Fitting an antibody to an anti-sigma factor antagonist

How do we cover a surface that mixes oily side chains, opposite charges and a strand's exposed backbone? Each polar group we bury gives up water and needs a partner in return. That is the problem posed by our target, an anti-sigma factor antagonist from Cyanobacteriota. All structures and binding effects here are computed; none is measured in a laboratory.

Here is the target: MEVKEKLQIFRLTGLLDAFSEPTFRKVVSDHIEAGPSHVVLDLSTIDFIDSSGLGALVQVTKLSQNKQGSVQIVTNPRVTQTVKLVRLEKFLHLHNSLAEAIAAADAE

And here is the starting antibody Fv: VH: QVQLQQSGPRLVRPSQTLSLTCAISGDSVSSTSAIWSWIRQSPSRGLEWLGRTFYSYGWRNDYAVSVKSRITVNPDTSRNQFTLQLNSVTPEDTALYYCARAPGYGVIDTQNPFEYWGQGTLVTVSS VL: QSALTQPASVSGSPGQSITISCTGTSSDIGYYNSVNWYQQHPDKAPKVLLYEVDKRHSGVSSRFSGSKSGNTASLTISGLQAEDQADYHCSSYAVEEPNVFGGGTKLTVL

Numbering is sequential along each chain. The starting Fv is our first working design, and each mutant is made from, and compared with, the working design of the moment.

We begin with heavy-chain V107E + light-chain Y31L. The valine, in CDR-H3, rests against target L12 and S20 and shares a backbone hydrogen bond with T13. The tyrosine, in CDR-L1, touches target L7 and hydrogen-bonds to D106. Predicted affinity is far lower, and no reliable pose emerges. Burying a charge beside leucine could be costly, though either mutation may contribute.

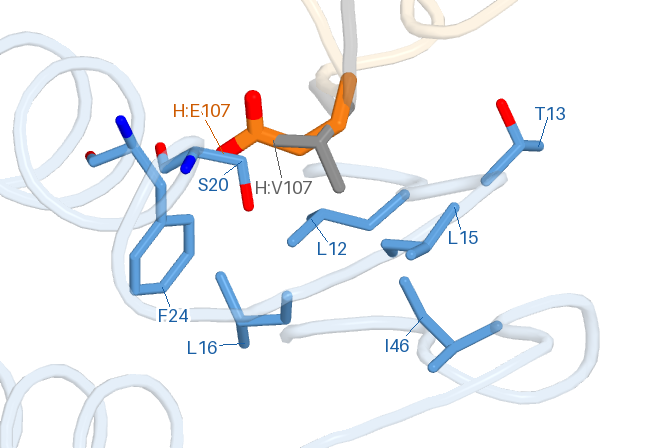
Heavy-chain V107E near target L12, T13 and S20, with the old side chain gray, the new one orange and target residues blue. The close-ups each come from a single predicted structure, whose polar contacts are dashed; the text follows the consensus of the predictions, so the two can differ.

Now take light-chain Y31G alone, removing the side chain that meets target L7 and D106. This mutant comes out behind in the prediction. Glycine only grazes target I9, so the tyrosine's packing and hydrogen bond probably matter.

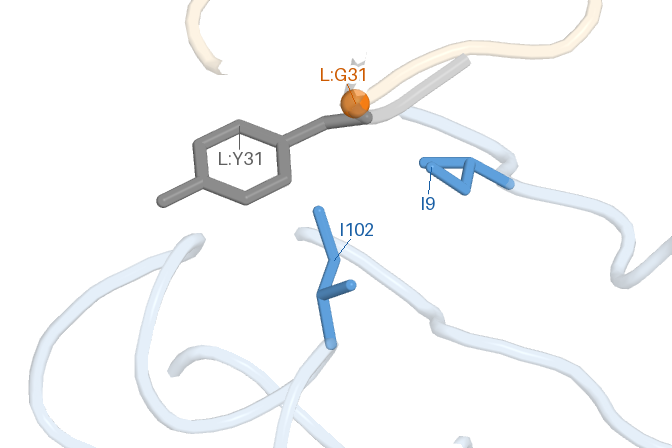
Light-chain Y31G with target I9 and I102, the old binder overlaid on the new pose.

Heavy-chain V107Y + D109Y changes the CDR-H3 residues whose backbones pair with target T13 and R11, respectively. The calculation strongly disfavors it and cannot place the antibody with confidence. Perhaps the rings together crowd a loop that must lie close to the strand.

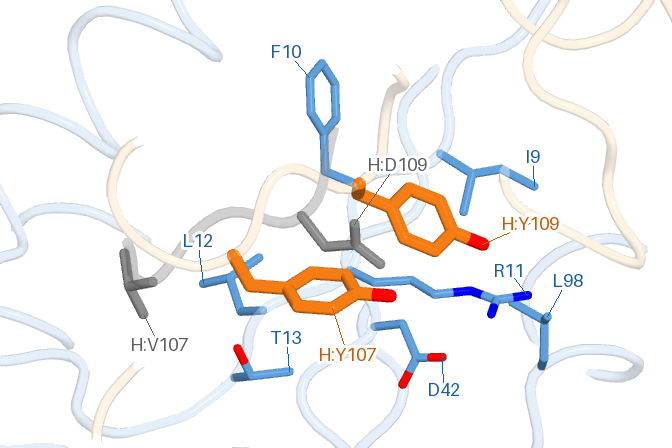
Heavy-chain V107Y + D109Y overlaid on the earlier pose, beside target R11, L12 and T13.

In light-chain Y31R + E97T, we replace the tyrosine at target L7 and D106, plus a CDR-L3 glutamate with no lasting contact. The result is a poorer predicted binder. Arginine lies against target L98 instead, and heavy-chain V107 loses target S20. I suspect the missing tyrosine, although the mutations are not separated.

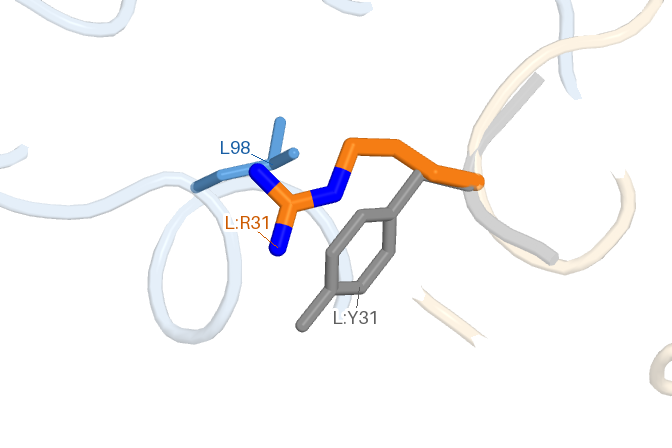
Light-chain Y31R with target L98, the old binder overlaid on the new pose.

What about heavy-chain D109W? The aspartate leans on target R11 and pairs with its backbone. Predicted affinity is lower. Tryptophan keeps those contacts and reaches target L12 and T13, but heavy-chain V107 slips off target S20. The added bulk may disturb the rest of the loop.

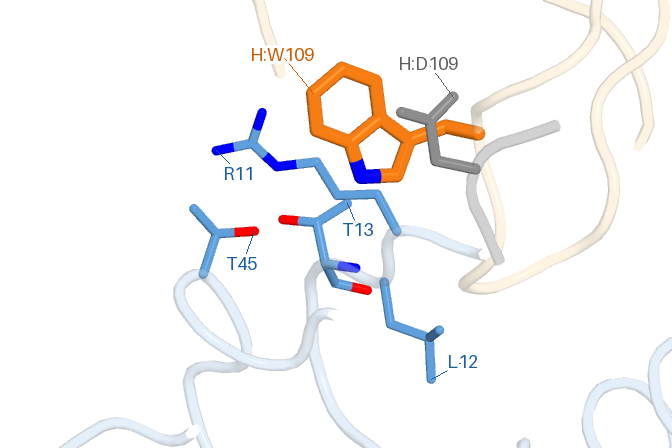
Heavy-chain D109W among target R11, L12, T13 and T45.

Heavy-chain D109W + light-chain Y31M combines that change at target R11 with replacement of the tyrosine at target L7 and D106. It falls far behind in the prediction, with no trustworthy pose. Since tryptophan alone costs less, the methionine appears to add to the damage.

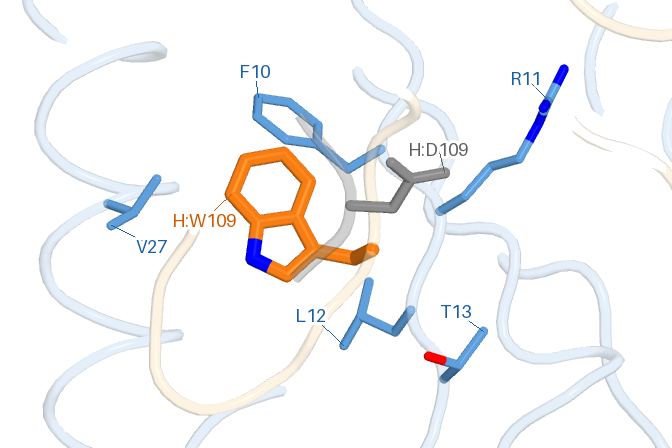
Heavy-chain D109W with target F10, R11, L12 and T13.

Next is heavy-chain G58R + I108V. The glycine, in CDR-H2, has no steady partner, while the CDR-H3 isoleucine sits against target L12, F24 and V27. The mutant comes out ahead in the prediction and becomes the working design. Arginine forms a salt bridge to target D47, and the smaller valine keeps the same hydrophobic partners. The new charge pair is a plausible explanation, but neither mutation is tested alone.

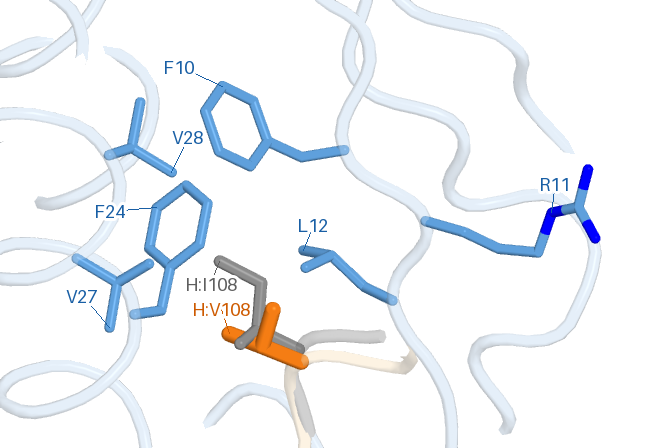
Heavy-chain I108V against target L12, F24 and V27.

Heavy-chain D109E lengthens the acid that now touches target R11 and T13. The calculation disfavors it. Glutamate keeps those contacts and adds a salt bridge to target R11, yet heavy-chain V108 loses target V27. Accommodating the longer side chain may cost more than the bridge returns.

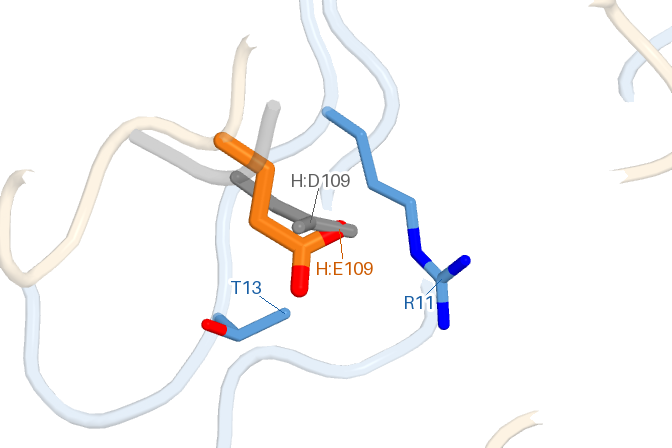
Heavy-chain D109E beside target R11 and T13.

With heavy-chain S56R, we change a CDR-H2 serine that by now only brushes target T13, G14 and D47. Predicted affinity is higher, and we carry the mutation forward. Arginine itself merely skims target T13 and G14. Elsewhere, heavy-chain F54 gains target T13 and light-chain V95 gains target L98, while heavy-chain V107 loses target L16. The benefit may therefore be indirect.

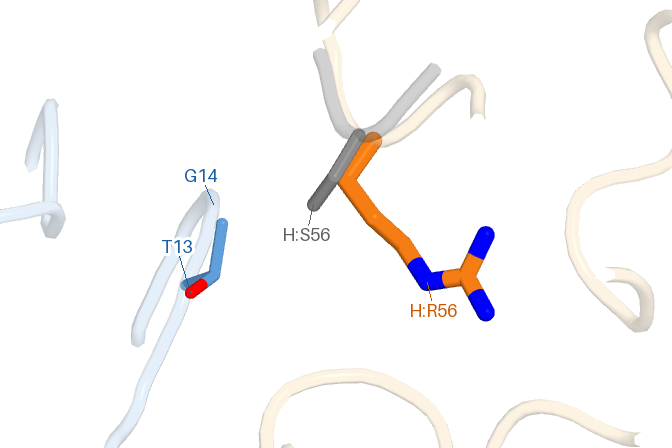
Heavy-chain S56R near target T13 and G14.

Back in CDR-H3, consider heavy-chain G106H + V107N. The glycine hardly reaches target T13; the valine pairs with that residue's backbone and contacts target L12, T13 and S20. This is a much poorer predicted binder, without a dependable pose. A polar amide may suit the valine's site badly, or the loop may need glycine's flexibility.

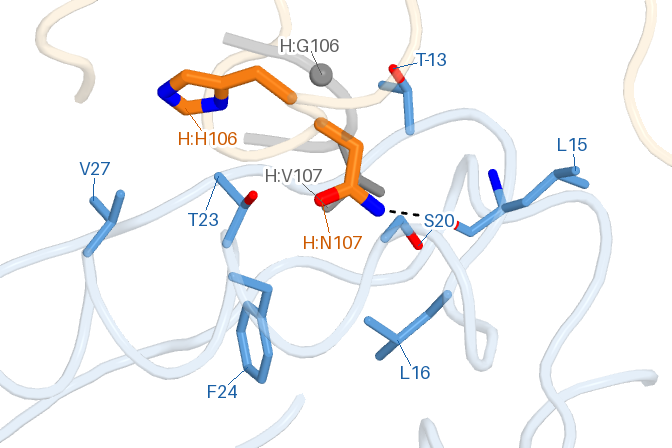
Heavy-chain G106H + V107N with target T13, S20 and F24.

Heavy-chain R56L replaces the arginine that skims target T13 and G14. It comes out behind in the prediction. Leucine settles on target T13, but heavy-chain F54 loses that residue and heavy-chain Y57 loses target D47. Although light-chain Y93 picks up target R11, the lost packing seems to outweigh the gains.

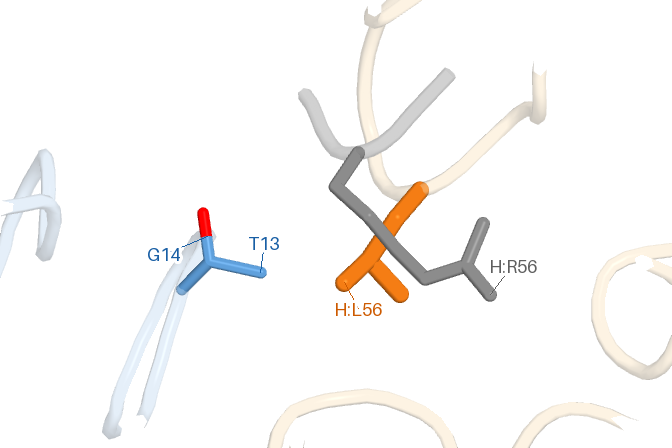
Heavy-chain R56L beside target T13 and G14.

Heavy-chain G104F + light-chain Y93D changes a CDR-H3 glycine without a stable contact and a CDR-L3 tyrosine that hydrogen-bonds to target R11. The calculation favors this pair, and both join the working design. Phenylalanine scarcely touches target T13. The aspartate makes a salt bridge to target R11 as heavy-chain D62 gives one up. Heavy-chain D109 adds hydrogen bonds to target R11 and T13, and heavy-chain R58 closes against target D47. A better organized polar network may explain the gain, though we cannot divide the credit.

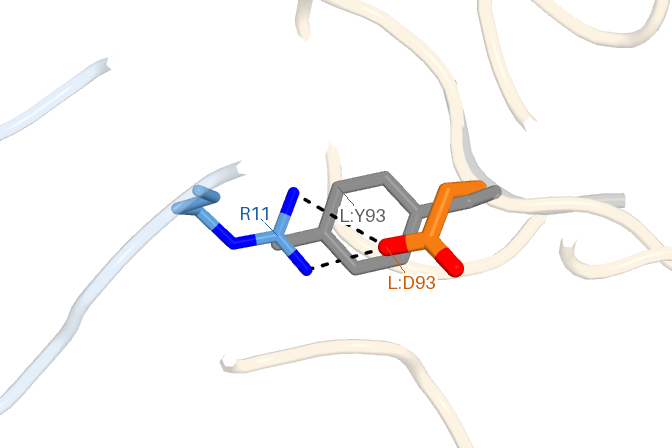
Light-chain Y93D with target R11.

Now we try heavy-chain R60Y + D109E. The CDR-H2 arginine touches target T13, hydrogen-bonds to the T45 backbone and forms a salt bridge with D47; the aspartate engages target R11 and T13. Predicted affinity is much lower. Tyrosine retains the arginine's partners but offers target D47 a neutral hydrogen bond, and glutamate loses packing against target T13. The missing charge pair probably compounds the cost of the longer acid.

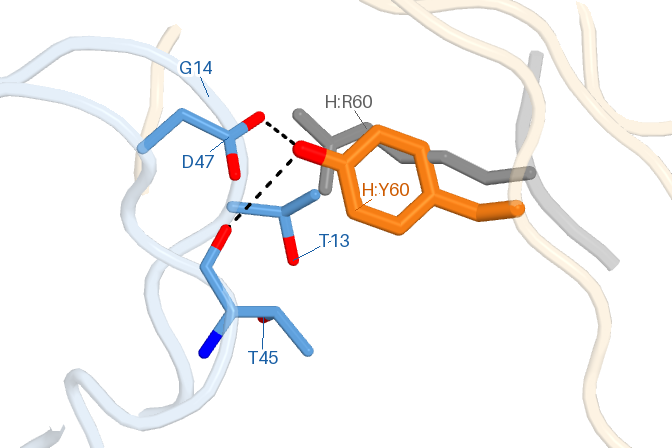
Heavy-chain R60Y among target T13, T45 and D47.

Heavy-chain Y57R + R60Y swaps the tyrosine on target L15 with the arginine bridging to target D47. The mutant lands far behind in the prediction. The new arginine stays on target L15, while the new tyrosine contacts target G14 and L15 and hydrogen-bonds to D47. Net charge is unchanged, which suggests that the placement of the charge matters.

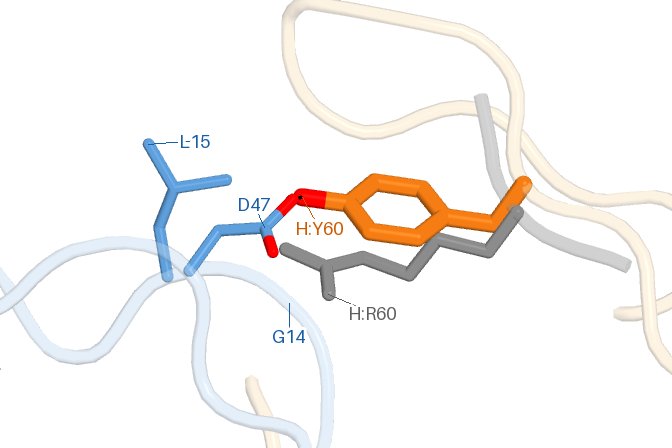
Heavy-chain R60Y with target G14, L15 and D47, the old binder overlaid on the new pose.

Heavy-chain R60Y + light-chain Y31R replaces that same partner of target D47, along with the tyrosine now lying against target L7, I9 and I102. It is strongly disfavored by the calculation. The light-chain arginine keeps a backbone hydrogen bond to target I9 and bridges to D106, but loses I102. Every mutant with heavy-chain R60Y forfeits that position's salt bridge, making this a likely shared cause, though it is never isolated.

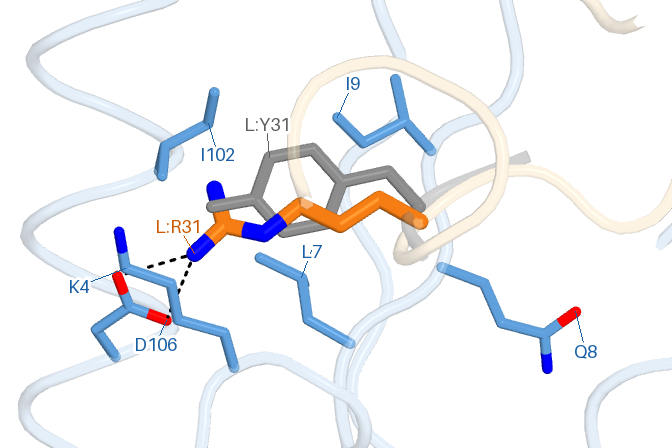
Light-chain Y31R near target L7, I9, I102 and D106.

Light-chain Y32V + V95W alters a CDR-L1 tyrosine on target I9 and a CDR-L3 valine on target L98. We get a poorer predicted binder. Tryptophan spreads across target L98, A99 and I102, while the new valine finds no lasting partner. The wider contact apparently fails to repay the loss at target I9.

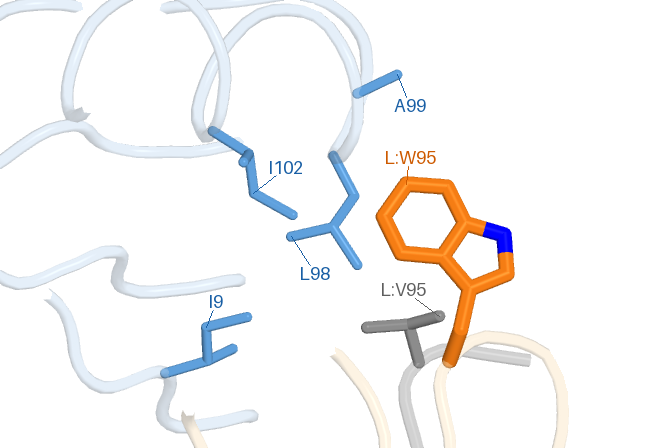
Light-chain V95W with target I9, L98, A99 and I102.

Heavy-chain F54R + light-chain Y31F changes the CDR-H2 ring on target T13 and removes the hydroxyl from the ring on target L7, I9 and I102. Predicted affinity is far lower. The pose is too uncertain for contacts to explain why, so we cannot tell whether the hydroxyl matters.

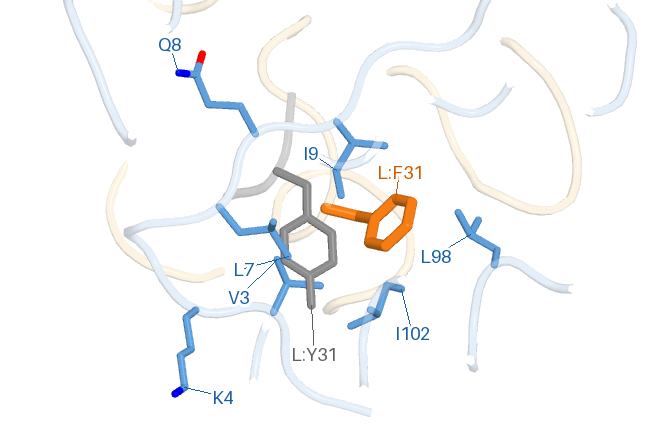
Light-chain Y31F beside target L7, I9 and I102.

The best design overall carries heavy-chain S56R + G58R + G104F + I108V and light-chain Y93D. It is a far better predicted binder than the start, with a confidently modelled interface.

Here is its sequence: VH: QVQLQQSGPRLVRPSQTLSLTCAISGDSVSSTSAIWSWIRQSPSRGLEWLGRTFYRYRWRNDYAVSVKSRITVNPDTSRNQFTLQLNSVTPEDTALYYCARAPFYGVVDTQNPFEYWGQGTLVTVSS VL: QSALTQPASVSGSPGQSITISCTGTSSDIGYYNSVNWYQQHPDKAPKVLLYEVDKRHSGVSSRFSGSKSGNTASLTISGLQAEDQADYHCSSDAVEEPNVFGGGTKLTVL

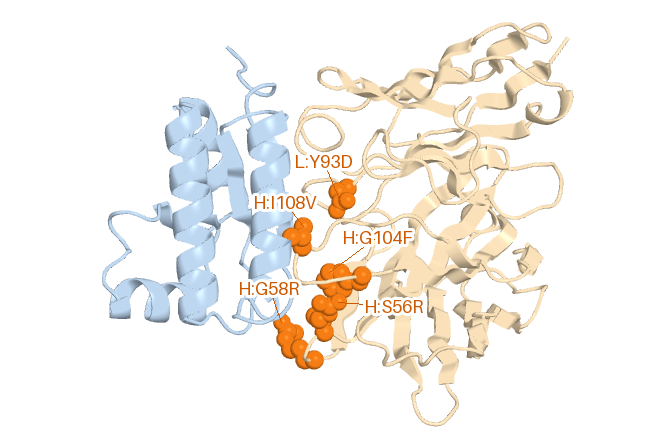
The whole final complex, with the target pale blue, the binder pale orange and side chains that differ from the start as orange spheres.

So what does this target want? The predictions favor a CDR-H3 whose backbone pairs with target R11 and T13, with compact hydrophobic residues at heavy-chain 107 and 108 facing target F24, and a short acid at heavy-chain 109. They favor arginines at heavy-chain 58 and 60 opposite target D47, and aspartate at light-chain 93 opposite target R11, although that evidence comes from paired mutations. At heavy-chain 56, arginine is preferred despite little direct contact.

The favored design also keeps rings at heavy-chain 54 and 57 against target T13 and L15, and tyrosines at light-chain 31 and 32 over the hydrophobic patch around target I9. The predictions argue against polar or bulky replacements at heavy-chain 107, larger side chains at heavy-chain 109, and giving up heavy-chain R60 or light-chain Y31. They also caution against any new contact that costs a neighbor its own.